Mutational analysis of a nanobody designed against the chaperone NapD

The target was NapD from Rhodospirillales, a member of the chaperone family that assists maturation of periplasmic nitrate reductase.

Target sequence: MLEGKQSIISRSRRAFIRGRTPHVASLLVQAWPDGIVATEAALNAIPGVESHGAAGPGKLIVTIDVDDDTGLVEAVSRIEAAKGVITVSLVYHQMDEGDAS

The binder was a nanobody (VHH) of 113 residues.

Starting sequence: EVQLVESGGGVVQPGGSLRLSCVASRIIVSKYTMAWYRQTPGNQRDWLATIFRLGLTIYADSVKGRFTVSRDNAKNTVYLQMNSLRPEDTALYYCRDDTNNYWGQGTLVTVSS

Folding the sequences together gives this model.
Amino acid sequence: MLEGKQSIISRSRRAFIRGRTPHVASLLVQAWPDGIVATEAALNAIPGVESHGAAGPGKLIVTIDVDDDTGLVEAVSRIEAAKGVITVSLVYHQMDEGDAS
Amino acid sequence: EVQLVESGGGVVQPGGSLRLSCVASRIIVSKYTMAWYRQTPGNQRDWLATIFRLGLTIYADSVKGRFTVSRDNAKNTVYLQMNSLRPEDTALYYCRDDTNNYWGQGTLVTVSS
């Protein structure tokens, strides 16, 4: 338990020291309803990405939690490429909470 | 070979506006994730804004509400509209194809009175 907490703290400190910016984002993903279960499974396989189930027919709420800008861009790009995805919209995005501003 | 050519930089007063252009060759900008970065001397390049293949845009907090990324697929061009410019926006501005890791040469923006 302590090892996991220390790893999280160390990763966050390294990101700030080296100019990395952690990102937390929530997306609304629209996808064809007929394949939604397979689409959700594909999204959950993307590093840093988690689908929180359907928000209605063909709608998934998806979160991204990654360590830097590159990770965010790659996650969104892979979400867009997943079979059945039609649109991706930003619901929430936070990126600078690591600084004491 | 892929080329990204930025233009539209110049000198502007605080509160002014500029529109930067990034004209691409040998890639189709609408097929890839395209982004804008900036750099001041002695510092790393800072991410500013990204436009994704399906049209989603995201922004760094420092420019959100002031800068807008867009593209014109017919001209194979990505734009950065910069409004309410501040002296701290003075930098060399780069266009990047984030998918394939190509950079432009940069265009200089100077904000000073």
């Amino acid at each position: 338990m302590l090892e996991g907490k220390q790893s999280i703290i160390s990763r966050s400190r390294r990101a700030f020291i080296r100019g990395r910016t952690p990102h937390v984002a929530s997306l609304l993903v629209q996808a064809w309803p007929d394949g939604i279960v397979a689409t959700e499974a594909a999204l959950n396989a993307i590093p840093g990405v988690e689908s929180h189930g359907a928000a209605g027919p063909g709608k998934l709420i998806v979160t991204i939690d990654v360590d830097d800008d590159t990770g965010l861009v790659e996650a969104v790009s892979r979400i867009e490429a997943a079979k059945g995805v039609i649109t991706v919209s930003l619901v929430y995005h936070q990126m600078d909470e690591g600084d004491a501003s | 070979e892929v080329q990204l050519v930025e233009s539209g930089g110049g000198v502007v007063q605080p509160g002014g506006s500029l529109r930067l252009s990034c004209v691409a060759s040998r890639i189709i900008v609408s097929k890839y994730t395209m982004a804008w970065y900036r750099q001041t001397p002695g510092n790393q390049r800072d991410w500013l804004a990204t436009i994704f293949r399906l049209g989603l845009t995201i922004y760094a907090d420092s420019v959100k509400g002031r800068f807008t990324v867009s593209r014109d697929n017919a001209k194979n061009t990505v734009y950065l509209q910069m409004n309410s410019l501040r002296p701290e926006d003075t930098a060399l501005y780069y266009c990047r194809d984030d998918t394939n890791n190509y950079w432009g040469q940069g265009t200089l923006v100077t904000v000073s009175s």

Residues are numbered sequentially along each chain, rather than by an antibody scheme. The site on NapD comprised a helical face running from Asp69 to Ala81, neighboring strand residues between Ile86 and Met95, and a few positions nearer the N-terminus, including His23. The starting nanobody met this surface mainly through CDR2, with further contacts from CDR1 and the framework. All structures and binding outcomes described here were computed, and none was measured experimentally. Each mutant was made from, and compared with, the working design, meaning the best sequence up to that point. Mutations always refer to the binder.

1. Leu56Val came out behind in the prediction. In CDR2, Leu56 had rested against Ser89 and Leu90 on the target's strand, whereas valine contacted Val88 instead. Valine is also hydrophobic, but it is shorter and branches closer to the backbone, so it probably could not cover the same stretch of strand. Leucine was retained.

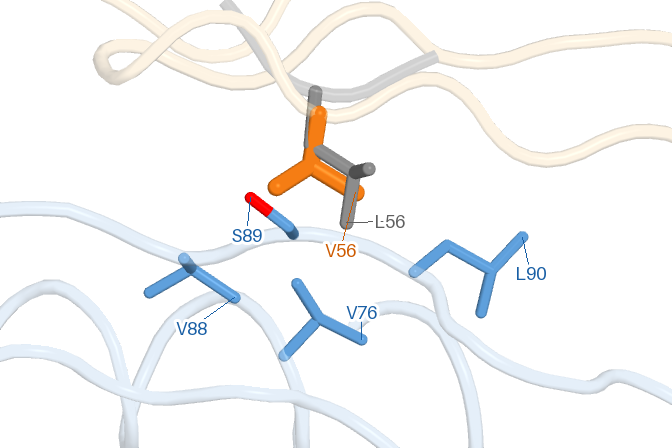
Leu56Val beside target Val76, Val88, Ser89 and Leu90, with the old side chain in gray, the new one in orange and target residues in blue. These views use one predicted model apiece and draw its polar contacts as dashes; the discussion ignores those that don't recur across predictions.

2. Phe52Asn was a far poorer predicted binder. The ring of this CDR2 residue had lain across Val73, Val76 and Glu80 of the target helix. With asparagine, the complex could not be modelled reliably, so no new contacts could be assigned. A small polar amide was presumably a poor substitute for a broad nonpolar ring over the valines, and the mutation was discarded.

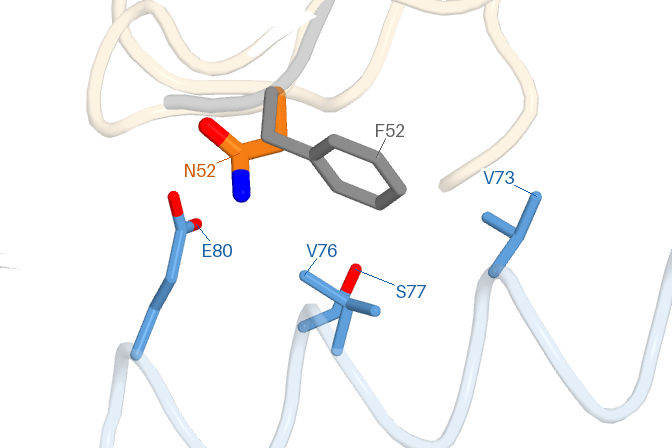
Phe52Asn, laid onto the earlier design's pose, with target Val73, Val76, Ser77 and Glu80.

3. Asp98Glu gave stronger predicted binding. Asp98, in CDR3, had only grazed the target's Val73, while glutamate made fuller contact with it. Because the charge was unchanged, the gain was plausibly due to the reach of the extra methylene group. This mutant became the working design.

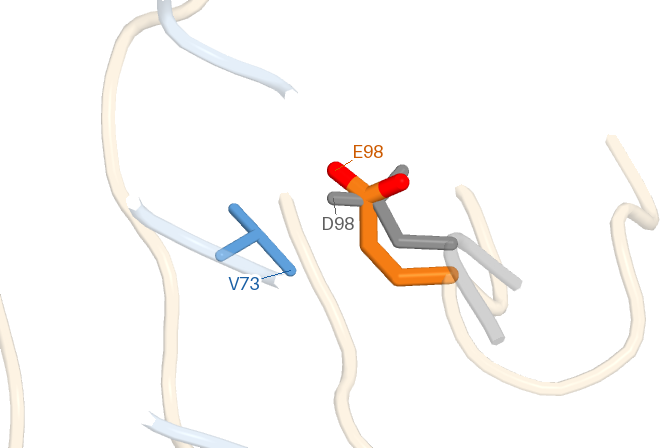
Asp98Glu next to target Val73.

4. Glu98Leu was predicted to be harmful. Leucine lay against the target's Val73, as glutamate had, so the contacts did not explain the difference. Making this side chain more hydrophobic was evidently not enough in itself, even opposite a valine. Glu98 stayed.

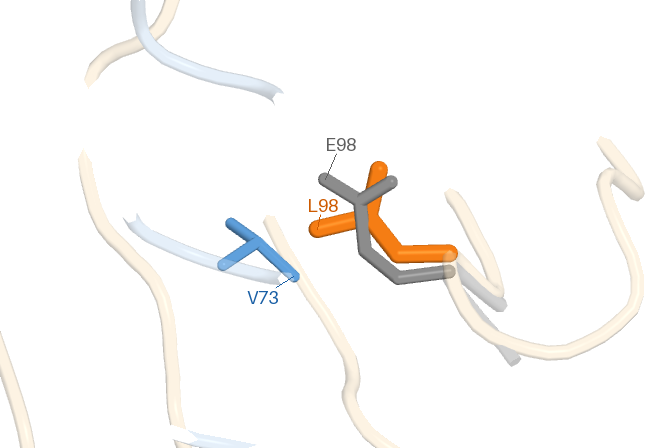
Glu98Leu next to target Val73.

5. With Leu56Phe, predicted binding was much weaker. Leucine had fitted against the target's Ser89 and Leu90, but the phenylalanine mutant could not be placed on the target with any certainty. The rigid ring may have been too bulky for the space beside the strand. Together with the valine result, this suggested that position 56 depended on size and shape as well as hydrophobicity, and leucine was again kept.

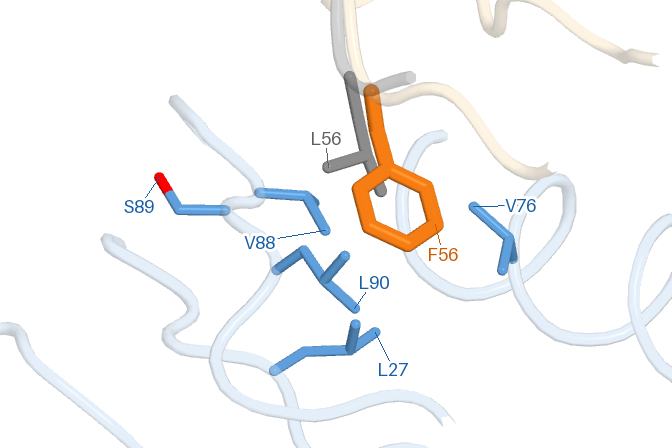
Leu56Phe among target Leu27, Val76, Val88, Ser89 and Leu90.

6. Ile58Thr came out far behind in the prediction and was dropped. Ile58, in CDR2, had made a nonpolar contact with Leu72 of the target helix, and the mutant yielded no dependable binding arrangement. Threonine keeps the branched shape of isoleucine but is shorter and carries a hydroxyl group, which probably suited this hydrophobic spot poorly.

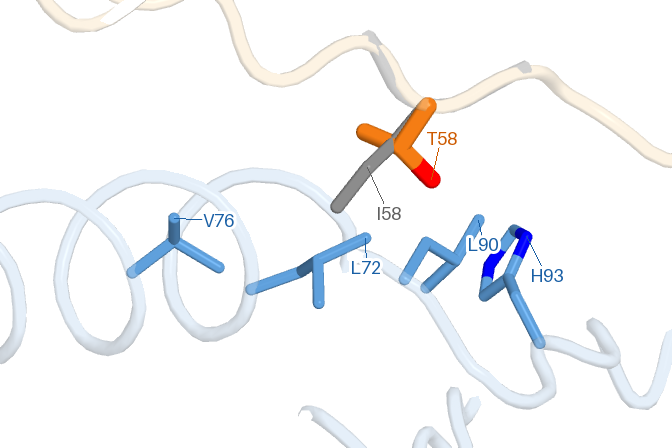
Ile58Thr, superimposed on the earlier design's pose, with target Leu72, Val76, Leu90 and His93.

7. Glu98Arg was predicted to be very harmful. Glutamate had contacted the target's Val73, whereas the arginine mutant's position on the target was uncertain. A positive charge might have seemed a good match for the nearby acidic target residues Asp69 and Glu74, but the prediction gave no support to that idea. The cause of the loss remained unclear, and glutamate was retained.

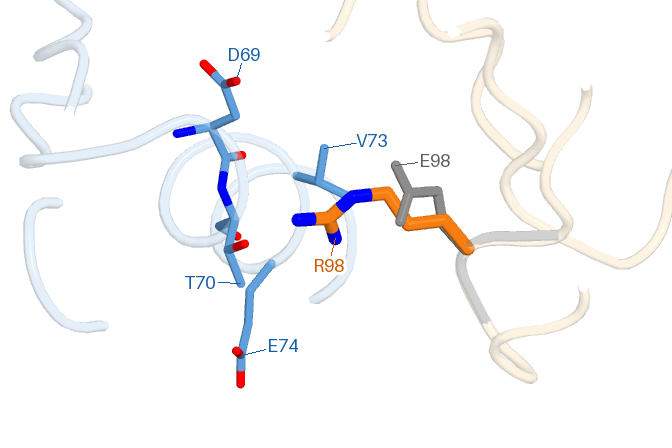
Glu98Arg, laid onto the earlier design's pose, with target Asp69, Thr70, Val73 and Glu74.

8. Arg53Gly was a much poorer predicted binder. Arg53, in CDR2, had formed a hydrogen bond from its own backbone to the target's Glu80, as well as one to the backbone of Glu80. Glycine kept the former but lost the latter, and the nanobody adopted a different pose. The arginine side chain may have helped to anchor the loop near the end of the helix, and glycine's flexibility could have added to the loss. The mutation was not kept.

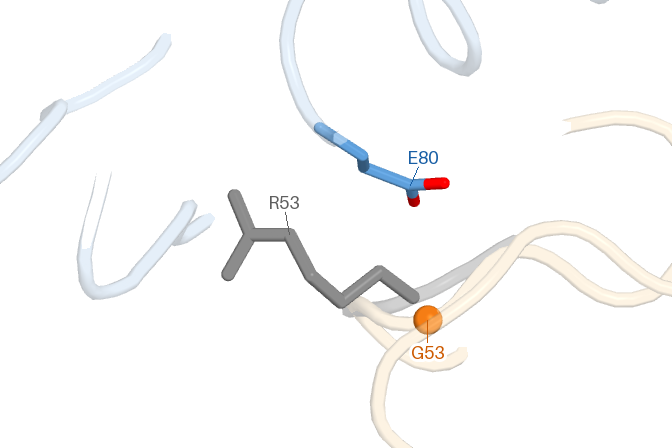
Arg53Gly near target Glu80, with the old binder laid onto the new pose.

9. Phe52Leu made predicted binding far weaker. The phenylalanine had spanned the target's Val73, Val76 and Glu80, and no trustworthy model of the complex emerged with leucine. Since leucine is itself nonpolar, polarity alone was unlikely to account for the losses at this position. The size and flat face of the ring appeared to matter, and Phe52 remained.

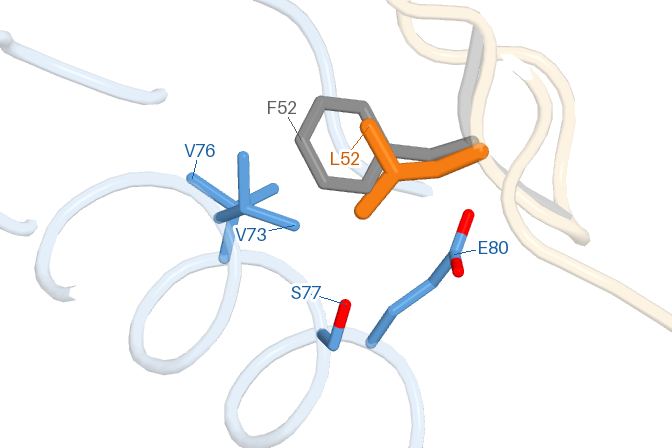
Phe52Leu with target Val73, Val76, Ser77 and Glu80.

10. Phe52Asn, this time in the design carrying Glu98, again came out far behind in the prediction. Replacing the ring that covered the target's Val73, Val76 and Glu80 once more left the binding mode unresolved. The improved CDR3 contact did not compensate, and the working design was unchanged.

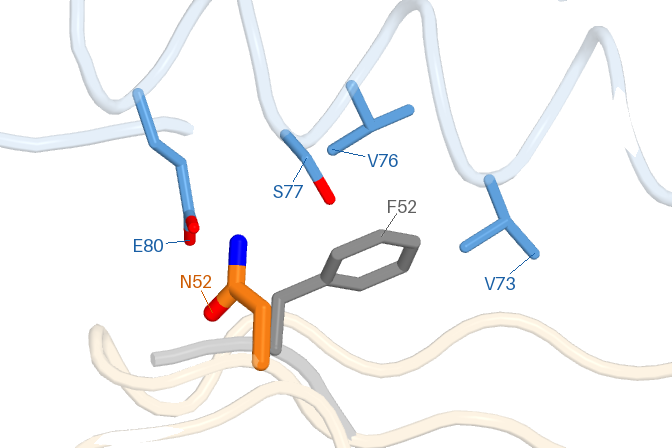
Phe52Asn in the Glu98 background, superimposed on the earlier design's pose, with target Val73, Val76, Ser77 and Glu80.

11. Tyr59Arg was a poorer predicted binder. At this CDR2 position, both tyrosine and arginine made only marginal contact with the target's His93 and Met95. However, the binder's Glu98 lost its contact with target Val73 in the mutant. The effect may therefore have been indirect, through a small shift in how the nanobody sat on the helix. Tyrosine was kept.

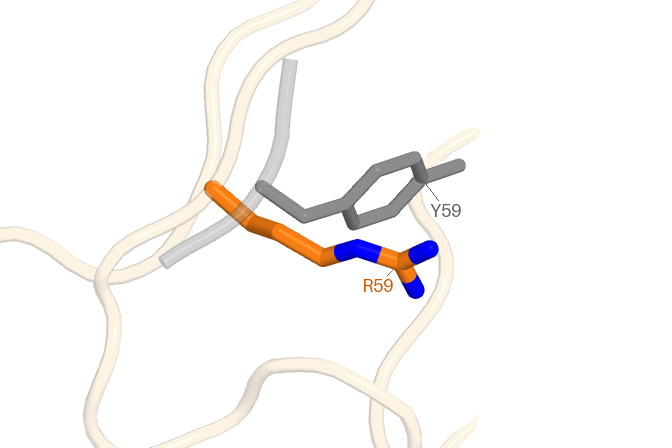
Tyr59Arg, with no target residue close enough to be drawn.

12. Thr33Pro was predicted to be helpful. Thr33, in CDR1, had been hydrogen-bonded to the target's Ser77, whereas proline rested against Val73. The binder's Phe52 also lost its contact with target Glu80. A compact nonpolar ring that restricts the backbone may have suited this position well enough to outweigh both losses, and an exposed hydrogen bond often contributes little because water competes for it. Pro33 joined Glu98 in the working design.

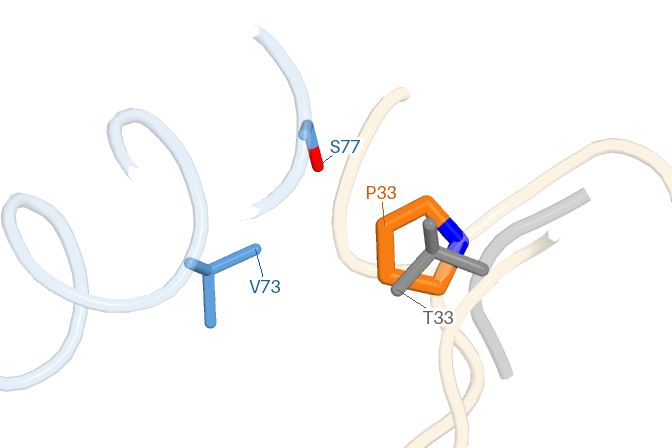
Thr33Pro beside target Val73 and Ser77.

13. Glu98Trp came out ahead in the prediction. Glutamate had contacted the target's Val73, and the larger indole ring reached Thr70 as well. Elsewhere, binder Trp47 gained contact with target Leu72, binder Thr50 met Val73, and Phe52 regained Glu80. At the same time, Pro33 drew back from Val73 and Ile58 from Leu72. The broad ring probably covered the helix better than the other side chains tried here, although the surrounding rearrangement may also have contributed. Trp98 was carried forward with Pro33.

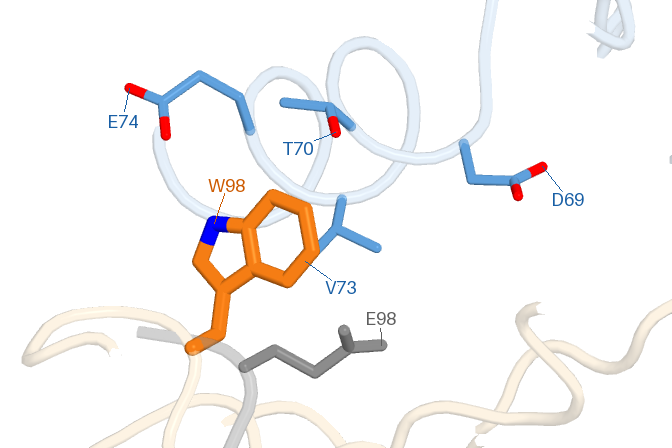
Glu98Trp with target Asp69, Thr70, Val73 and Glu74.

14. Pro33Leu weakened predicted binding. Proline now only brushed the target's Val73 and Ser77, and leucine did no more despite its size. The mutant also lost the contact between binder Trp47 and target Leu72, along with the hydrogen bond from Arg53 to the Glu80 backbone. This suggested that proline's value lay more in its compactness or its effect on loop shape than in direct contact. Pro33 was retained.

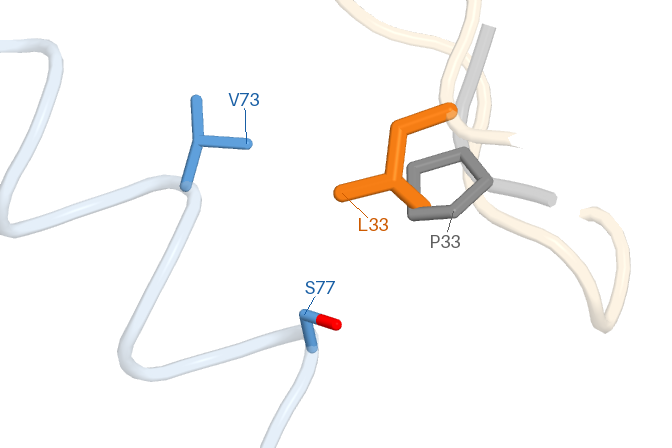
Pro33Leu beside target Val73 and Ser77.

15. Leu54Val was predicted to be harmful. Like leucine, valine at this CDR2 position lay against the target's Glu80 and hydrogen-bonded to it through the backbone. Binder Phe52 even gained a contact with target Ser77, and Ile58 one with Val76. The contacts thus offered no explanation for the outcome, and showed that added contacts need not improve a prediction. Leu54 stayed.

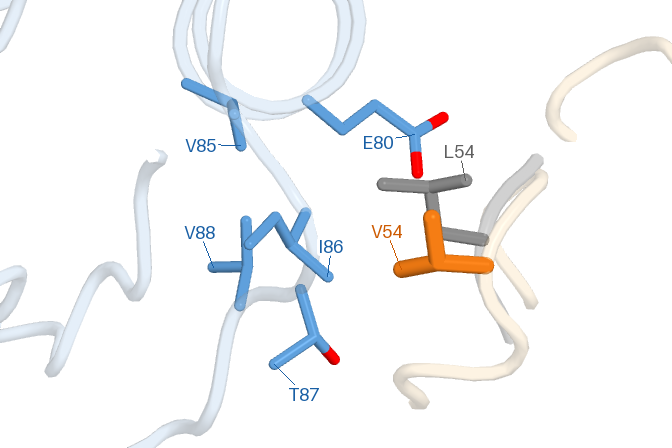
Leu54Val with target Glu80, Val85, Ile86, Thr87 and Val88.

16. Arg53Tyr gave much weaker predicted binding and was discarded. Tyrosine preserved the hydrogen bond from the binder's backbone to target Glu80 and lay against that residue, but the bond to the Glu80 backbone disappeared. Glycine had lost the same bond, which pointed to a specific role for arginine that bulk could not replace. Its positive charge may also have been favorable near the glutamate.

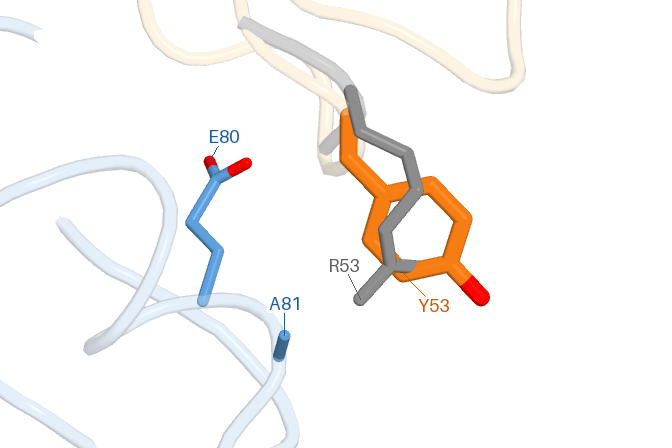
Arg53Tyr near target Glu80 and Ala81.

The best design overall was mutant 13, which differed from the starting nanobody by Thr33Pro + Asp98Trp. It was a far better predicted binder than the start, and its interface was modelled with confidence.

Final sequence: EVQLVESGGGVVQPGGSLRLSCVASRIIVSKYPMAWYRQTPGNQRDWLATIFRLGLTIYADSVKGRFTVSRDNAKNTVYLQMNSLRPEDTALYYCRDWTNNYWGQGTLVTVSS

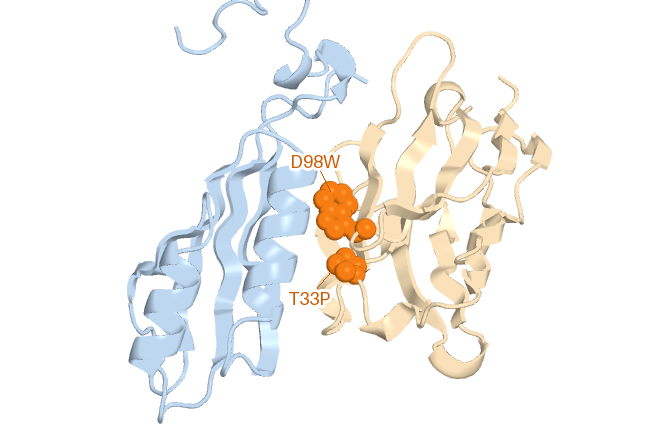
The whole final complex, with the target in pale blue, the binder in pale orange and the side chains that differ from the start as orange spheres.

Taken together, the predictions favored broad nonpolar coverage of the NapD helix around Val73, with aromatic rings at binder positions 52 and 98. They also favored Arg53 and Leu54, hydrogen-bonded to target Glu80, and a compact proline at position 33. Along the target strand, they preferred medium-sized aliphatic side chains: Leu56 against Val88, Ser89 and Leu90, and Ile58, which finally lay against Leu90 and His93. Tyr59, whose backbone bonded to target His93 in the final model, was preferred to arginine. Framework residues completed the modelled interface but were never varied. Trp47 contacted the target's His23, Asp69, Leu72, His93 and Met95, while Gln44, Asp61 and Lys64 formed hydrogen bonds to Arg18, Met95 and His93, respectively.

The changes most strongly disfavored by the predictions were removing the ring at position 52, replacing Arg53, and introducing phenylalanine at 56, threonine at 58 or arginine at 98. Valine at 54 or 56 and leucine at 33 or 98 carried smaller predicted penalties, suggesting that this surface called for side chains of the appropriate shape, and that hydrophobicity alone was not sufficient.